The target is a bacterial protein containing a DUF4143 domain, and the sequence used here may cover only one domain of it. The binder is a 124-residue nanobody, numbered sequentially along its chain. Every structure and binding outcome below comes from computational prediction, and none is measured.

Target sequence: MSYYRTPAGVEIDFIIETAKRRPGSDPRVVAVEVKRAERWDRAWEKALLSLSASAGVKVERMIGVYCGTRAYRFGDVQVWPVADFVKALYGGDVF

Starting nanobody: QVQLVESGGGLVQAGGSLKVSCAASGRAVYDLNMAWFRQAPGKEREFVSGINFIGSTNYADSVKGRFTISRDNTKNTVSLQMDSLKPEDTAVYYCAADENYDYGGRSPSDYDYWGQGTQVTVSS

The predicted pose of the binder on its target:
Amino acid sequence: MSYYRTPAGVEIDFIIETAKRRPGSDPRVVAVEVKRAERWDRAWEKALLSLSASAGVKVERMIGVYCGTRAYRFGDVQVWPVADFVKALYGGDVF
Amino acid sequence: QVQLVESGGGLVQAGGSLKVSCAASGRAVYDLNMAWFRQAPGKEREFVSGINFIGSTNYADSVKGRFTISRDNTKNTVSLQMDSLKPEDTAVYYCAADENYDYGGRSPSDYDYWGQGTQVTVSS
Repeated sequence: MSYYRTPAGVEIDFIIETAKRRPGSDPRVVAVEVKRAERWDRAWEKALLSLSASAGVKVERMIGVYCGTRAYRFGDVQVWPVADFVKALYGGDVF
Repeated sequence: QVQLVESGGGLVQAGGSLKVSCAASGRAVYDLNMAWFRQAPGKEREFVSGINFIGSTNYADSVKGRFTISRDNTKNTVSLQMDSLKPEDTAVYYCAADENYDYGGRSPSDYDYWGQGTQVTVSS
């Protein structure tokens, strides 16, 4: 599990490599952004989308985690309540 | 487009167990709301169980405690483990998927993609 922060002050809290890297292929990852807010702000997806557009990495999942109660799908970004994320992580359903 | 293929149906005695599986292609199962429906002869399709994109599960009252829905993100499958089977569980079981809504529903009209179904027959 790795932490990632861009020079523009945009942060991605967790980048998890999900599979053994094939020779000559990009690493495959799940990117997770965590916020302590009860309401999700769409601007927080920018770091995830920027990583997904980057060369040298294959982002399989983009997950925003927050302190609200509802799950959302915003294009390729999924937004999860923290309680559901922890349950899924413990159950092996994230990676 | 999403394609769904069910397998695992068959004949089983009352009180027995059976597992049906749904292989998805075109989208990852973790990007879908997935559900099992069933249809007995002369009846409407009815909701059995669902698993939404965040992994939350839901069950019809008639199957709670007996059926378990699960997904395997590596194999891209959703399965329904059916224990303590009863003759009234006899039906064609259909896998369904929705890729657009934030939550899976309990109505057939909430799902755009369907498999061809697998027959489950529970003898007394």

The site on the target centres on the strand residues Arg61, Tyr72, Arg73, Gln78 and Trp80, flanked by Ala71 and Asp93 in loops and Asp84 in a helix. At the start, the binder's CDR1 meets target Arg61, Arg73 and Gln78. Its CDR2 lays Phe53 and Ile54 across the surface from Ala71 to Asp84, CDR3 runs beside Tyr72 and Arg73, and the framework reaches Asp93. All replacements are in the binder, and each trial is built on the current lead, the best design so far.

How does I54F+D102E+Y103T stack up against the starting design on predicted binding? Far behind it. In the starting design, binder Ile54 rests against target Ala71, Trp80 and Asp84, while binder Asp102 lies against target Tyr72 and hydrogen-bonds to the Arg73 backbone. Binder Tyr103 only grazes the target. The variant has no reliable predicted placement. A bulky ring at 54 or a longer acid at 102 could each spoil a close fit, but their effects cannot be separated.

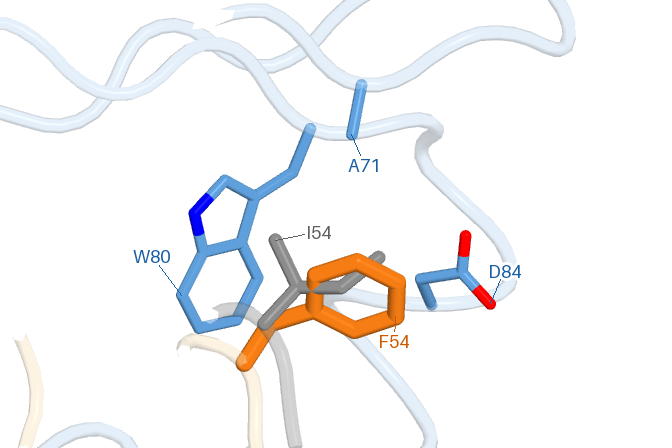
Binder I54F beside target Ala71, Trp80 and Asp84, with the old side chain gray, the new one orange and target residues blue. In every panel, a dashed line is a polar contact in that particular model; the text follows the consensus of the predictions, so the two can differ.

Is Y30I+D98N+D102G expected to bind the target worse? Yes, far worse, and no dependable complex emerges. Binder Tyr30 normally leans on target Arg61 and hydrogen-bonds through its backbone to Gln78, whereas binder Asp98 hardly reaches the target. Isoleucine lacks a flat ring to set against arginine, and glycine removes the side chain that position 102 offers to target Tyr72 and Arg73. Either loss might matter.

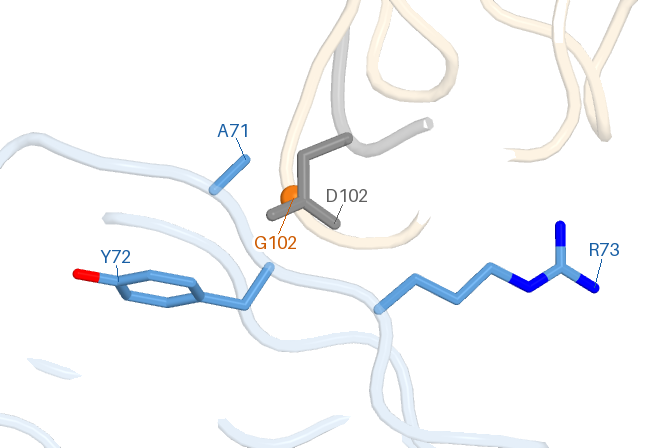
Binder D102G beside target Ala71, Tyr72 and Arg73.

In which direction is Y30K+I54W+D98Y predicted to shift affinity? Sharply downward. The model cannot place this variant with confidence, so explanations rest on the old contacts. Lysine at 30 would bring a positive charge up to target Arg61, and tryptophan would need much more room than binder Ile54 takes beside target Trp80. The tyrosine at 98 also adds bulk and removes an acid near target Arg73.

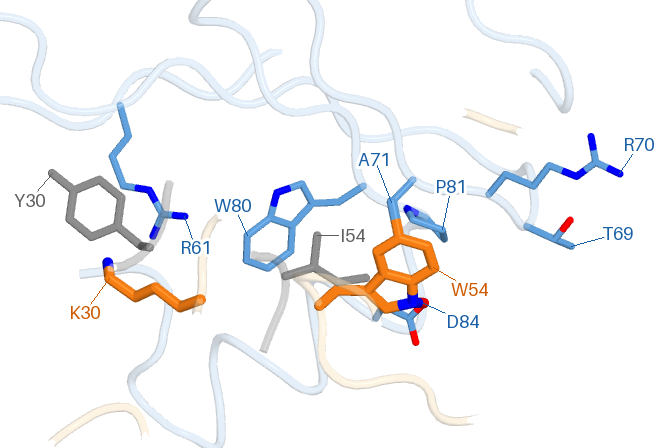
Binder I54W and Y30K with target residues including Arg61, Ala71, Trp80 and Asp84.

Is Y30F+D31T+F53V predicted to be worse at binding than the current lead? Yes, much worse, with no trustworthy bound arrangement. Binder Phe53 spans target Ala71, Tyr72, Arg73 and Gln78, a surface that valine is probably too small to cover. Threonine may also fail to reproduce the hydrogen bond from binder Asp31 to target Gln78. Removing the hydroxyl of binder Tyr30 looks milder, although this trial cannot clear it.

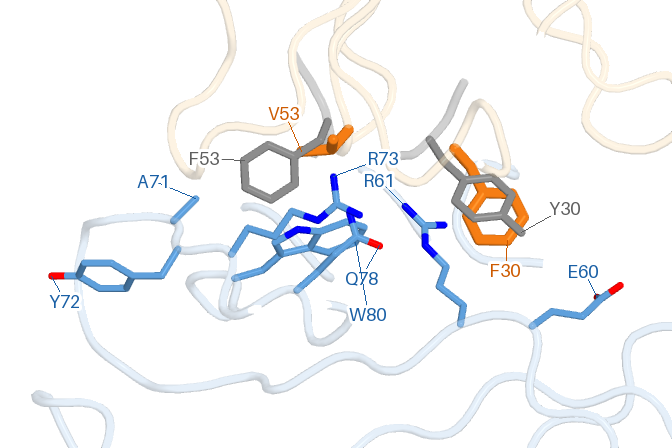
Binder F53V and Y30F with target residues including Arg61, Tyr72, Arg73 and Gln78.

What does I54Y do to predicted recognition of the target? Recognition suffers badly. This replacement comes alone, so it is enough to leave the binder without a convincing placement. The likely reason is that the space bounded by target Ala71, Trp80 and Asp84 suits a compact, branched side chain and cannot take a long, rigid ring.

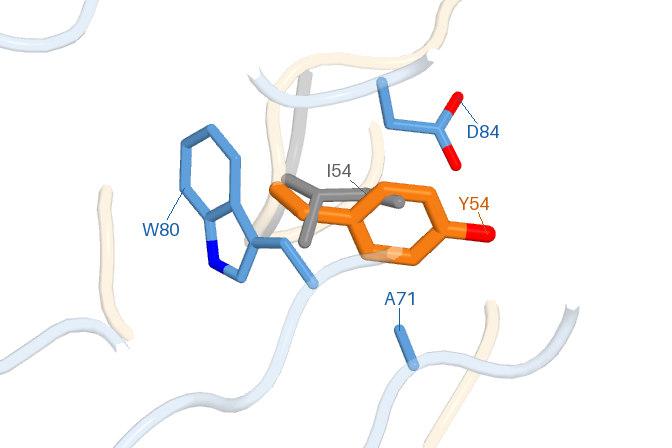
Binder I54Y beside target Ala71, Trp80 and Asp84.

Would ordering S56R be expected to give a better binder? Yes, the prediction improves. Binder Ser56, in CDR2, scarcely reaches target Asp84. Arginine is long enough to lie against that residue and form a salt bridge with it, and it also hydrogen-bonds to the backbone of target Thr69. Pairing a positive charge with this nearby acid plausibly explains the gain. S56R is carried forward in the current lead.

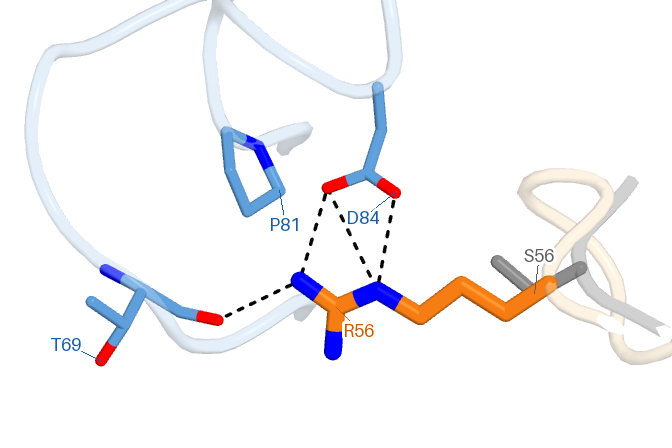
Binder S56R beside target Thr69, Pro81 and Asp84.

Where does D31N stand against the current lead on predicted binding? Behind it. Like the aspartate, binder Asn31 hydrogen-bonds to target Gln78 and, through its backbone, to Arg73. The differences lie elsewhere: binder Tyr101 settles against target Arg73, but binder Phe53 loses that contact, and binder Asp102 lets go of target Tyr72 and the Arg73 backbone. Those losses may explain the setback in this design, and Asp31 stays.

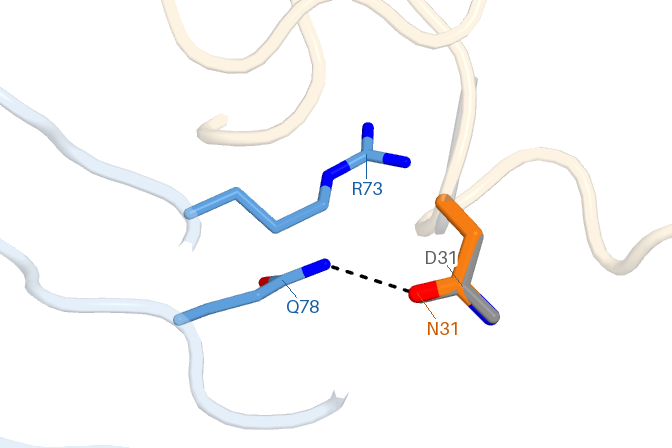
Binder D31N beside target Arg73 and Gln78.

Is I54V+E99D+D102N going to bind worse, according to the model? Yes, far worse, and its position on the target is uncertain. The chemistry changes little: valine trims the side chain facing target Trp80, aspartate shortens binder Glu99, whose backbone bonds to target Arg73, and asparagine neutralises binder Asp102. Disturbing CDR3 beside a positive target residue is a possible cause, but no single replacement can be blamed.

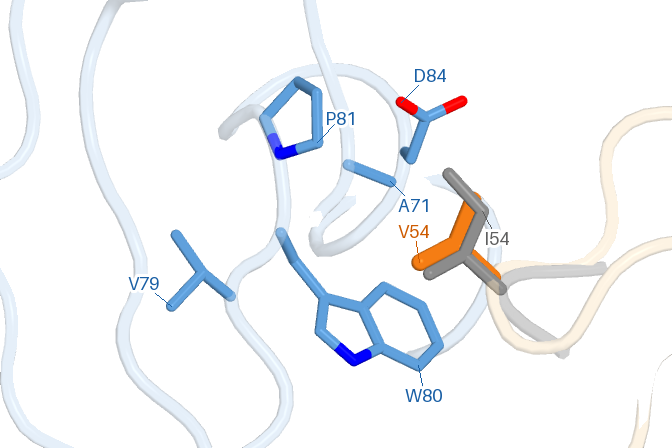
Binder I54V with target residues including Ala71, Trp80 and Asp84.

Which way does predicted affinity move with F53M+I54D+D102T? Steeply down, without a credible complex. Methionine gives up the flat ring of binder Phe53, and threonine removes the acid beside target Tyr72 and Arg73. Aspartate at 54 would put a negative charge against the nonpolar target Ala71 and Trp80 and near the negative Asp84. That looks especially unfavorable, though it is not tested alone.

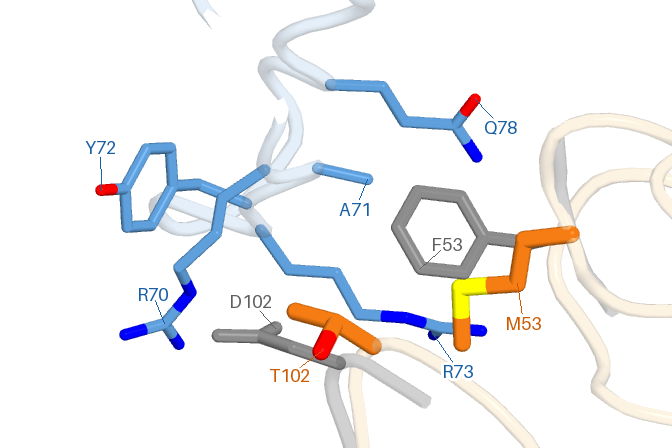
Binder D102T and F53M, overlaid on the earlier design's pose, with target residues including Ala71, Tyr72, Arg73 and Gln78.

Is Y30R+L32I+Y101F a worse predicted binder than the current lead? Yes, by a wide margin. Binder Arg30 still lies against target Arg61, but now pairs like charges and lacks the backbone hydrogen bond to Gln78. Binder Phe101 and Asp102 both lose their hydrogen bonds to target Arg73, while position 32 remains marginal. Repulsion in CDR1 and a loosened CDR3 may both contribute.

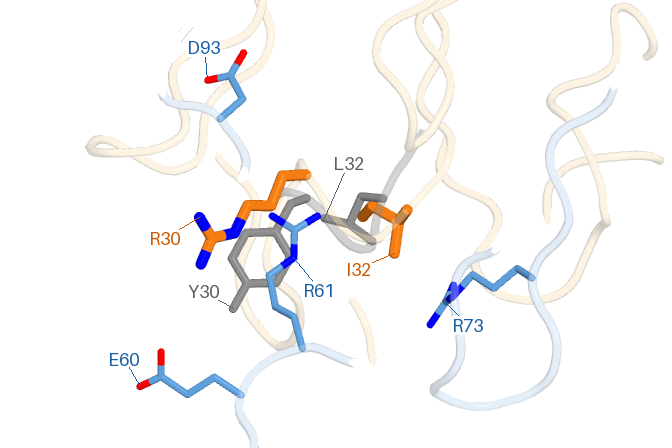
Binder Y30R and L32I with target Glu60, Arg61, Arg73 and Asp93.

How is I54V+Y101R+S107E predicted to affect recognition? Recognition improves. Binder Val54 keeps the contacts of isoleucine with target Ala71, Trp80 and Asp84. Binder Arg101 only brushes target Arg73, where the tyrosine made a backbone hydrogen bond, and position 107 has no lasting contact before or after. Binder Arg71 is no longer close to target Arg61, which may relieve some repulsion, but the contacts do not clearly explain the gain.

All three replacements enter the current lead. Since valine is tolerated here, the earlier result with I54V+E99D+D102N more likely stems from its CDR3 changes.

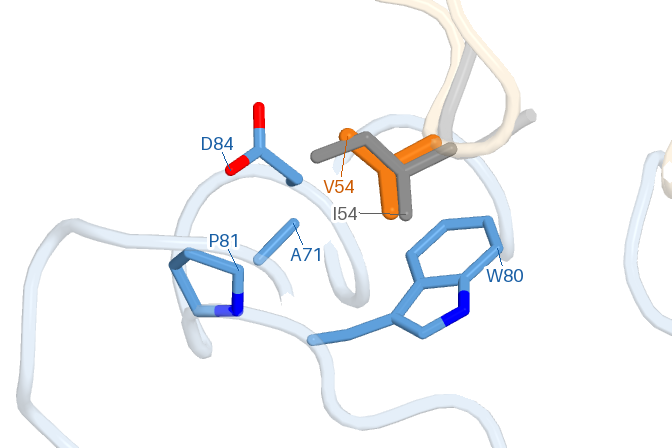
Binder I54V beside target Ala71, Trp80, Pro81 and Asp84.

Would Y30I+V54L+R56L be a better binder to order, going by the prediction? No, a far worse one, which the model cannot seat reliably. Leucine at 56 can form neither the salt bridge with target Asp84 nor the side-chain hydrogen bond to Thr69. The variant also removes the ring facing target Arg61 and reshapes the side chain against Trp80, so several useful contacts are at risk together.

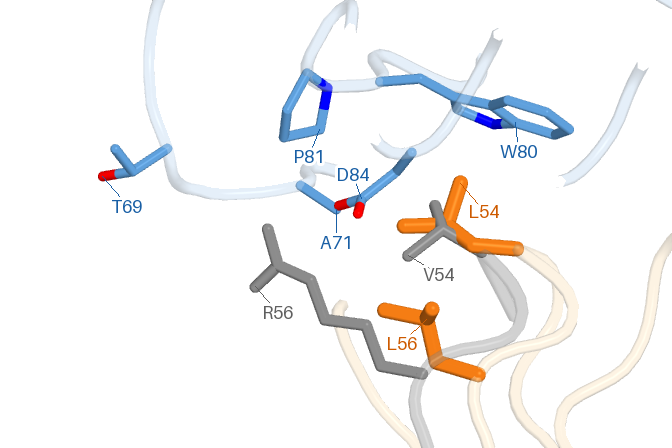
Binder V54L and R56L with target residues including Thr69, Ala71, Trp80 and Asp84.

How does D31N+N52S compare with the current lead on predicted binding? It comes out ahead. Binder Asn31 keeps the hydrogen bonds to target Arg73 and Gln78, position 52 has no stable target contact as asparagine or serine, and binder Phe53 loses touch with target Tyr72. These changes do not account for the improvement.

Both replacements are carried forward. D31N alone was unfavorable in an earlier lead, so its effect may depend on Ser52 or on the replacements adopted since. In this new lead, the backbone of binder Arg101 also hydrogen-bonds to target Arg73.

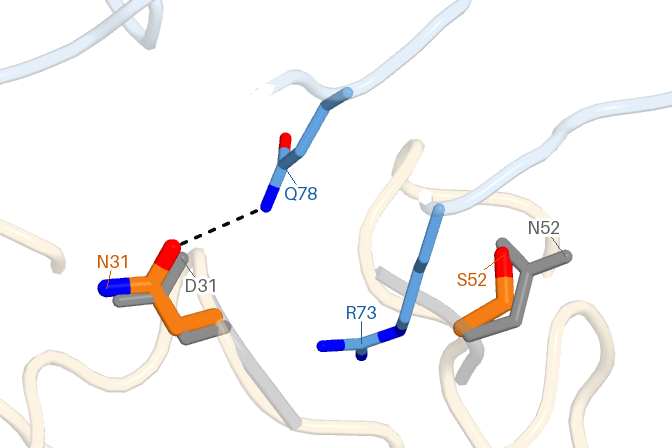
Binder D31N and N52S with target Arg73 and Gln78.

Should R56I+R101V be expected to bind worse? Yes, far worse, with no well-defined complex. Isoleucine cannot replace the polar contacts of binder Arg56 with target Asp84 and Thr69. Valine could in principle keep the backbone bond from position 101 to target Arg73, though its branching may alter the loop. The earlier gain from S56R makes position 56 a reasonable suspect, without isolating it.

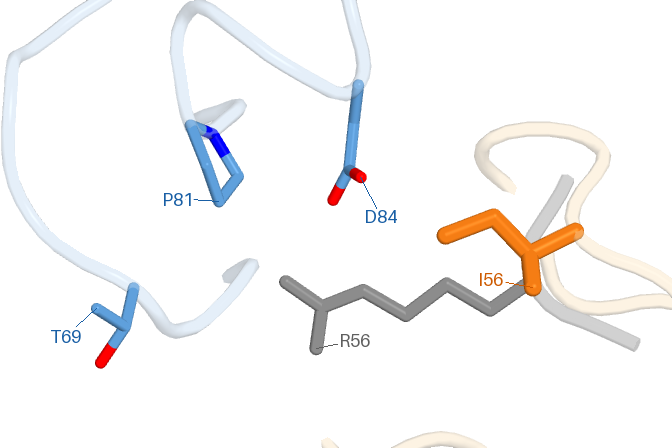
Binder R56I beside target Thr69, Pro81 and Asp84.

In which direction does V54L+R101G push predicted affinity? Strongly downward. Binder Leu54 touches target Ala71 and Trp80 but no longer Asp84. Nearby, binder Phe53 loses target Ala71 and binder Arg56 loses its bond to Thr69, suggesting that leucine displaces CDR2. The flexible binder Gly101 lacks the backbone bond to target Arg73. The framework gains a salt bridge and a hydrogen bond with target Asp93, but binder Arg71 also returns near the like-charged target Arg61.

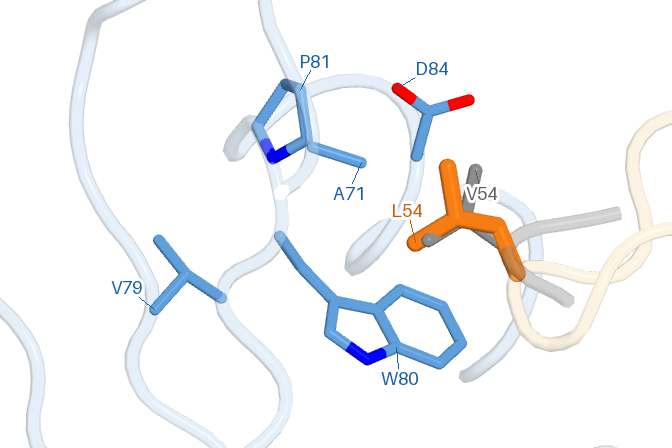
Binder V54L with target residues including Ala71, Trp80 and Asp84.

Is N31L+F53Y+D102Q worse than the current lead in predicted binding? Yes, much worse, and no placement is convincing. Leucine cannot make the side-chain hydrogen bond from binder position 31 to target Gln78. Tyrosine adds a hydroxyl to the ring lying against target Ala71, Arg73 and Gln78, and glutamine lengthens and neutralises binder Asp102. Any of these could be responsible.

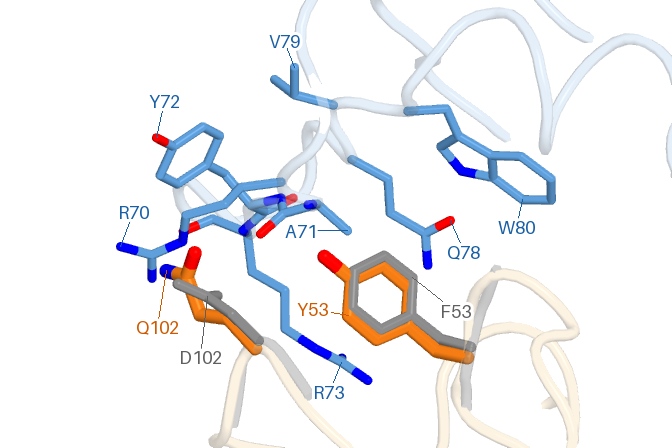
Binder F53Y and D102Q, overlaid on the earlier design's pose, with target residues including Ala71, Tyr72, Arg73 and Gln78.

What happens to predicted recognition with Y30R+V54L? It suffers greatly. Binder Arg30 gains a salt bridge with target Glu60 and a backbone bond to Arg61, but sits against that like charge and loses Gln78. Binder Asn31 adds bonds to target Glu60 and Arg61, and binder Phe53 shifts from target Ala71 toward Trp80. Binder Leu54 again misses target Asp84, while binder Arg56 loses its Thr69 bond and its snug fit against Asp84. The new contacts appear to reflect a shifted binder and do not make up for the old ones.

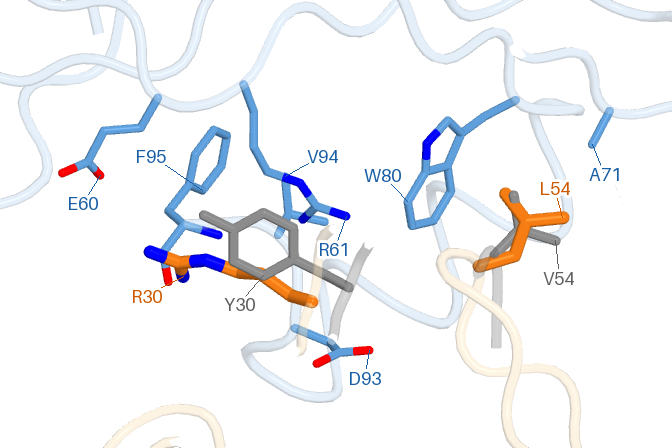
Binder Y30R and V54L with target residues including Glu60, Arg61, Ala71 and Trp80.

Would ordering N100S give a better predicted binder? No, a roughly equivalent one. Binder position 100, in CDR3, makes only glancing contact with target Arg73 as either asparagine or serine. Exchanging small polar residues at the edge of the interface seems to change little, and the current lead keeps Asn100.

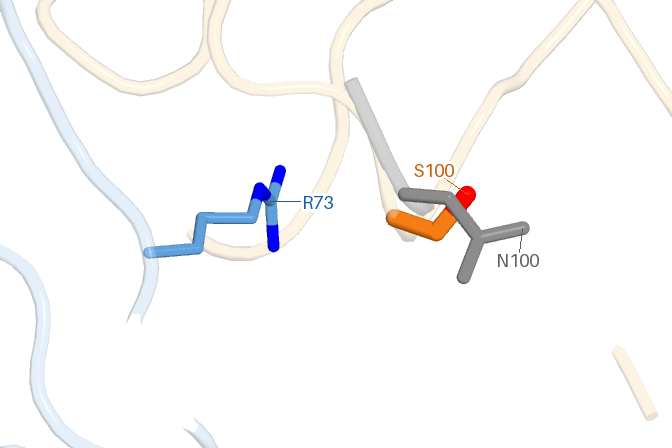
Binder N100S beside target Arg73.

How does Y30W+F53I measure up to the current lead on predicted binding? It falls far behind. Binder Trp30 preserves the contacts with target Arg61 and Gln78 and also reaches Glu60. Binder Ile53 keeps target Arg73 and Gln78 but loses Ala71. The framework gains a salt bridge and a hydrogen bond with target Asp93, again without a net benefit. Losing the broad ring at 53 is a plausible cause, although the larger ring at 30 may contribute.

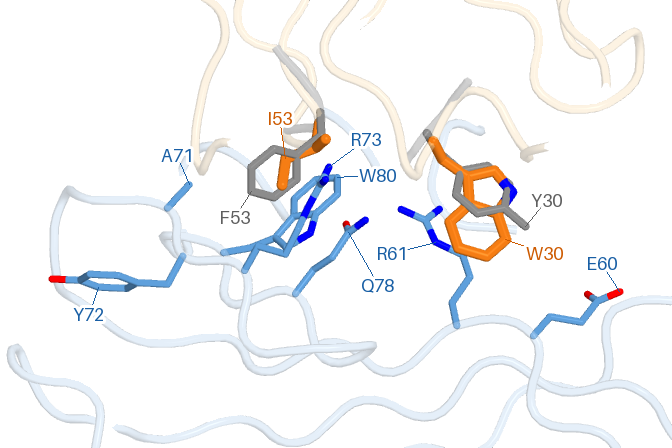
Binder Y30W and F53I with target residues including Glu60, Arg61, Ala71, Arg73 and Gln78.

The best design overall carries D31N+N52S+I54V+S56R+Y101R+S107E. It is predicted to bind far better than the starting nanobody, and its interface is modelled with confidence.

Final nanobody: QVQLVESGGGLVQAGGSLKVSCAASGRAVYNLNMAWFRQAPGKEREFVSGISFVGRTNYADSVKGRFTISRDNTKNTVSLQMDSLKPEDTAVYYCAADENRDYGGREPSDYDYWGQGTQVTVSS

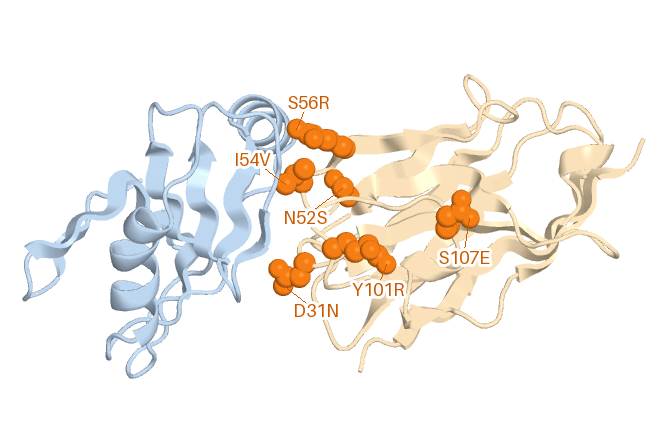
The whole final complex, with the target pale blue, the binder pale orange and side chains that differ from the start as orange spheres.

For this target, the predictions favor a closely fitted CDR2. Binder position 53 appears to need phenylalanine across target Ala71, Arg73 and Gln78. Position 54 suits a compact residue branched near the backbone, valine or isoleucine, against target Ala71, Trp80 and Asp84. Position 56 favors arginine, reaching target Asp84 and the Thr69 backbone, and this is the only gain traced to a single replacement.

In CDR1, the predictions favor tyrosine at 30 against target Arg61, and asparagine or aspartate at 31, depending on context, to bond with target Gln78. CDR3 does best with Glu99 and Arg101 offering backbone hydrogen bonds to target Arg73, and with Asp102 beside Tyr72. Position 100 tolerates serine, and framework Asn73 of the binder bonds to the backbone of target Asp93.

The predictions argue against rings, leucine or an acid at binder position 54, a positive charge at 30, a nonpolar residue at 56, and replacing Phe53 or Asp102. Apart from I54Y, these warnings come from combined replacements, so they are less certain individually. Extra contacts with target Glu60 or Asp93 bring no net predicted benefit in variants that also lose part of the CDR2 fit.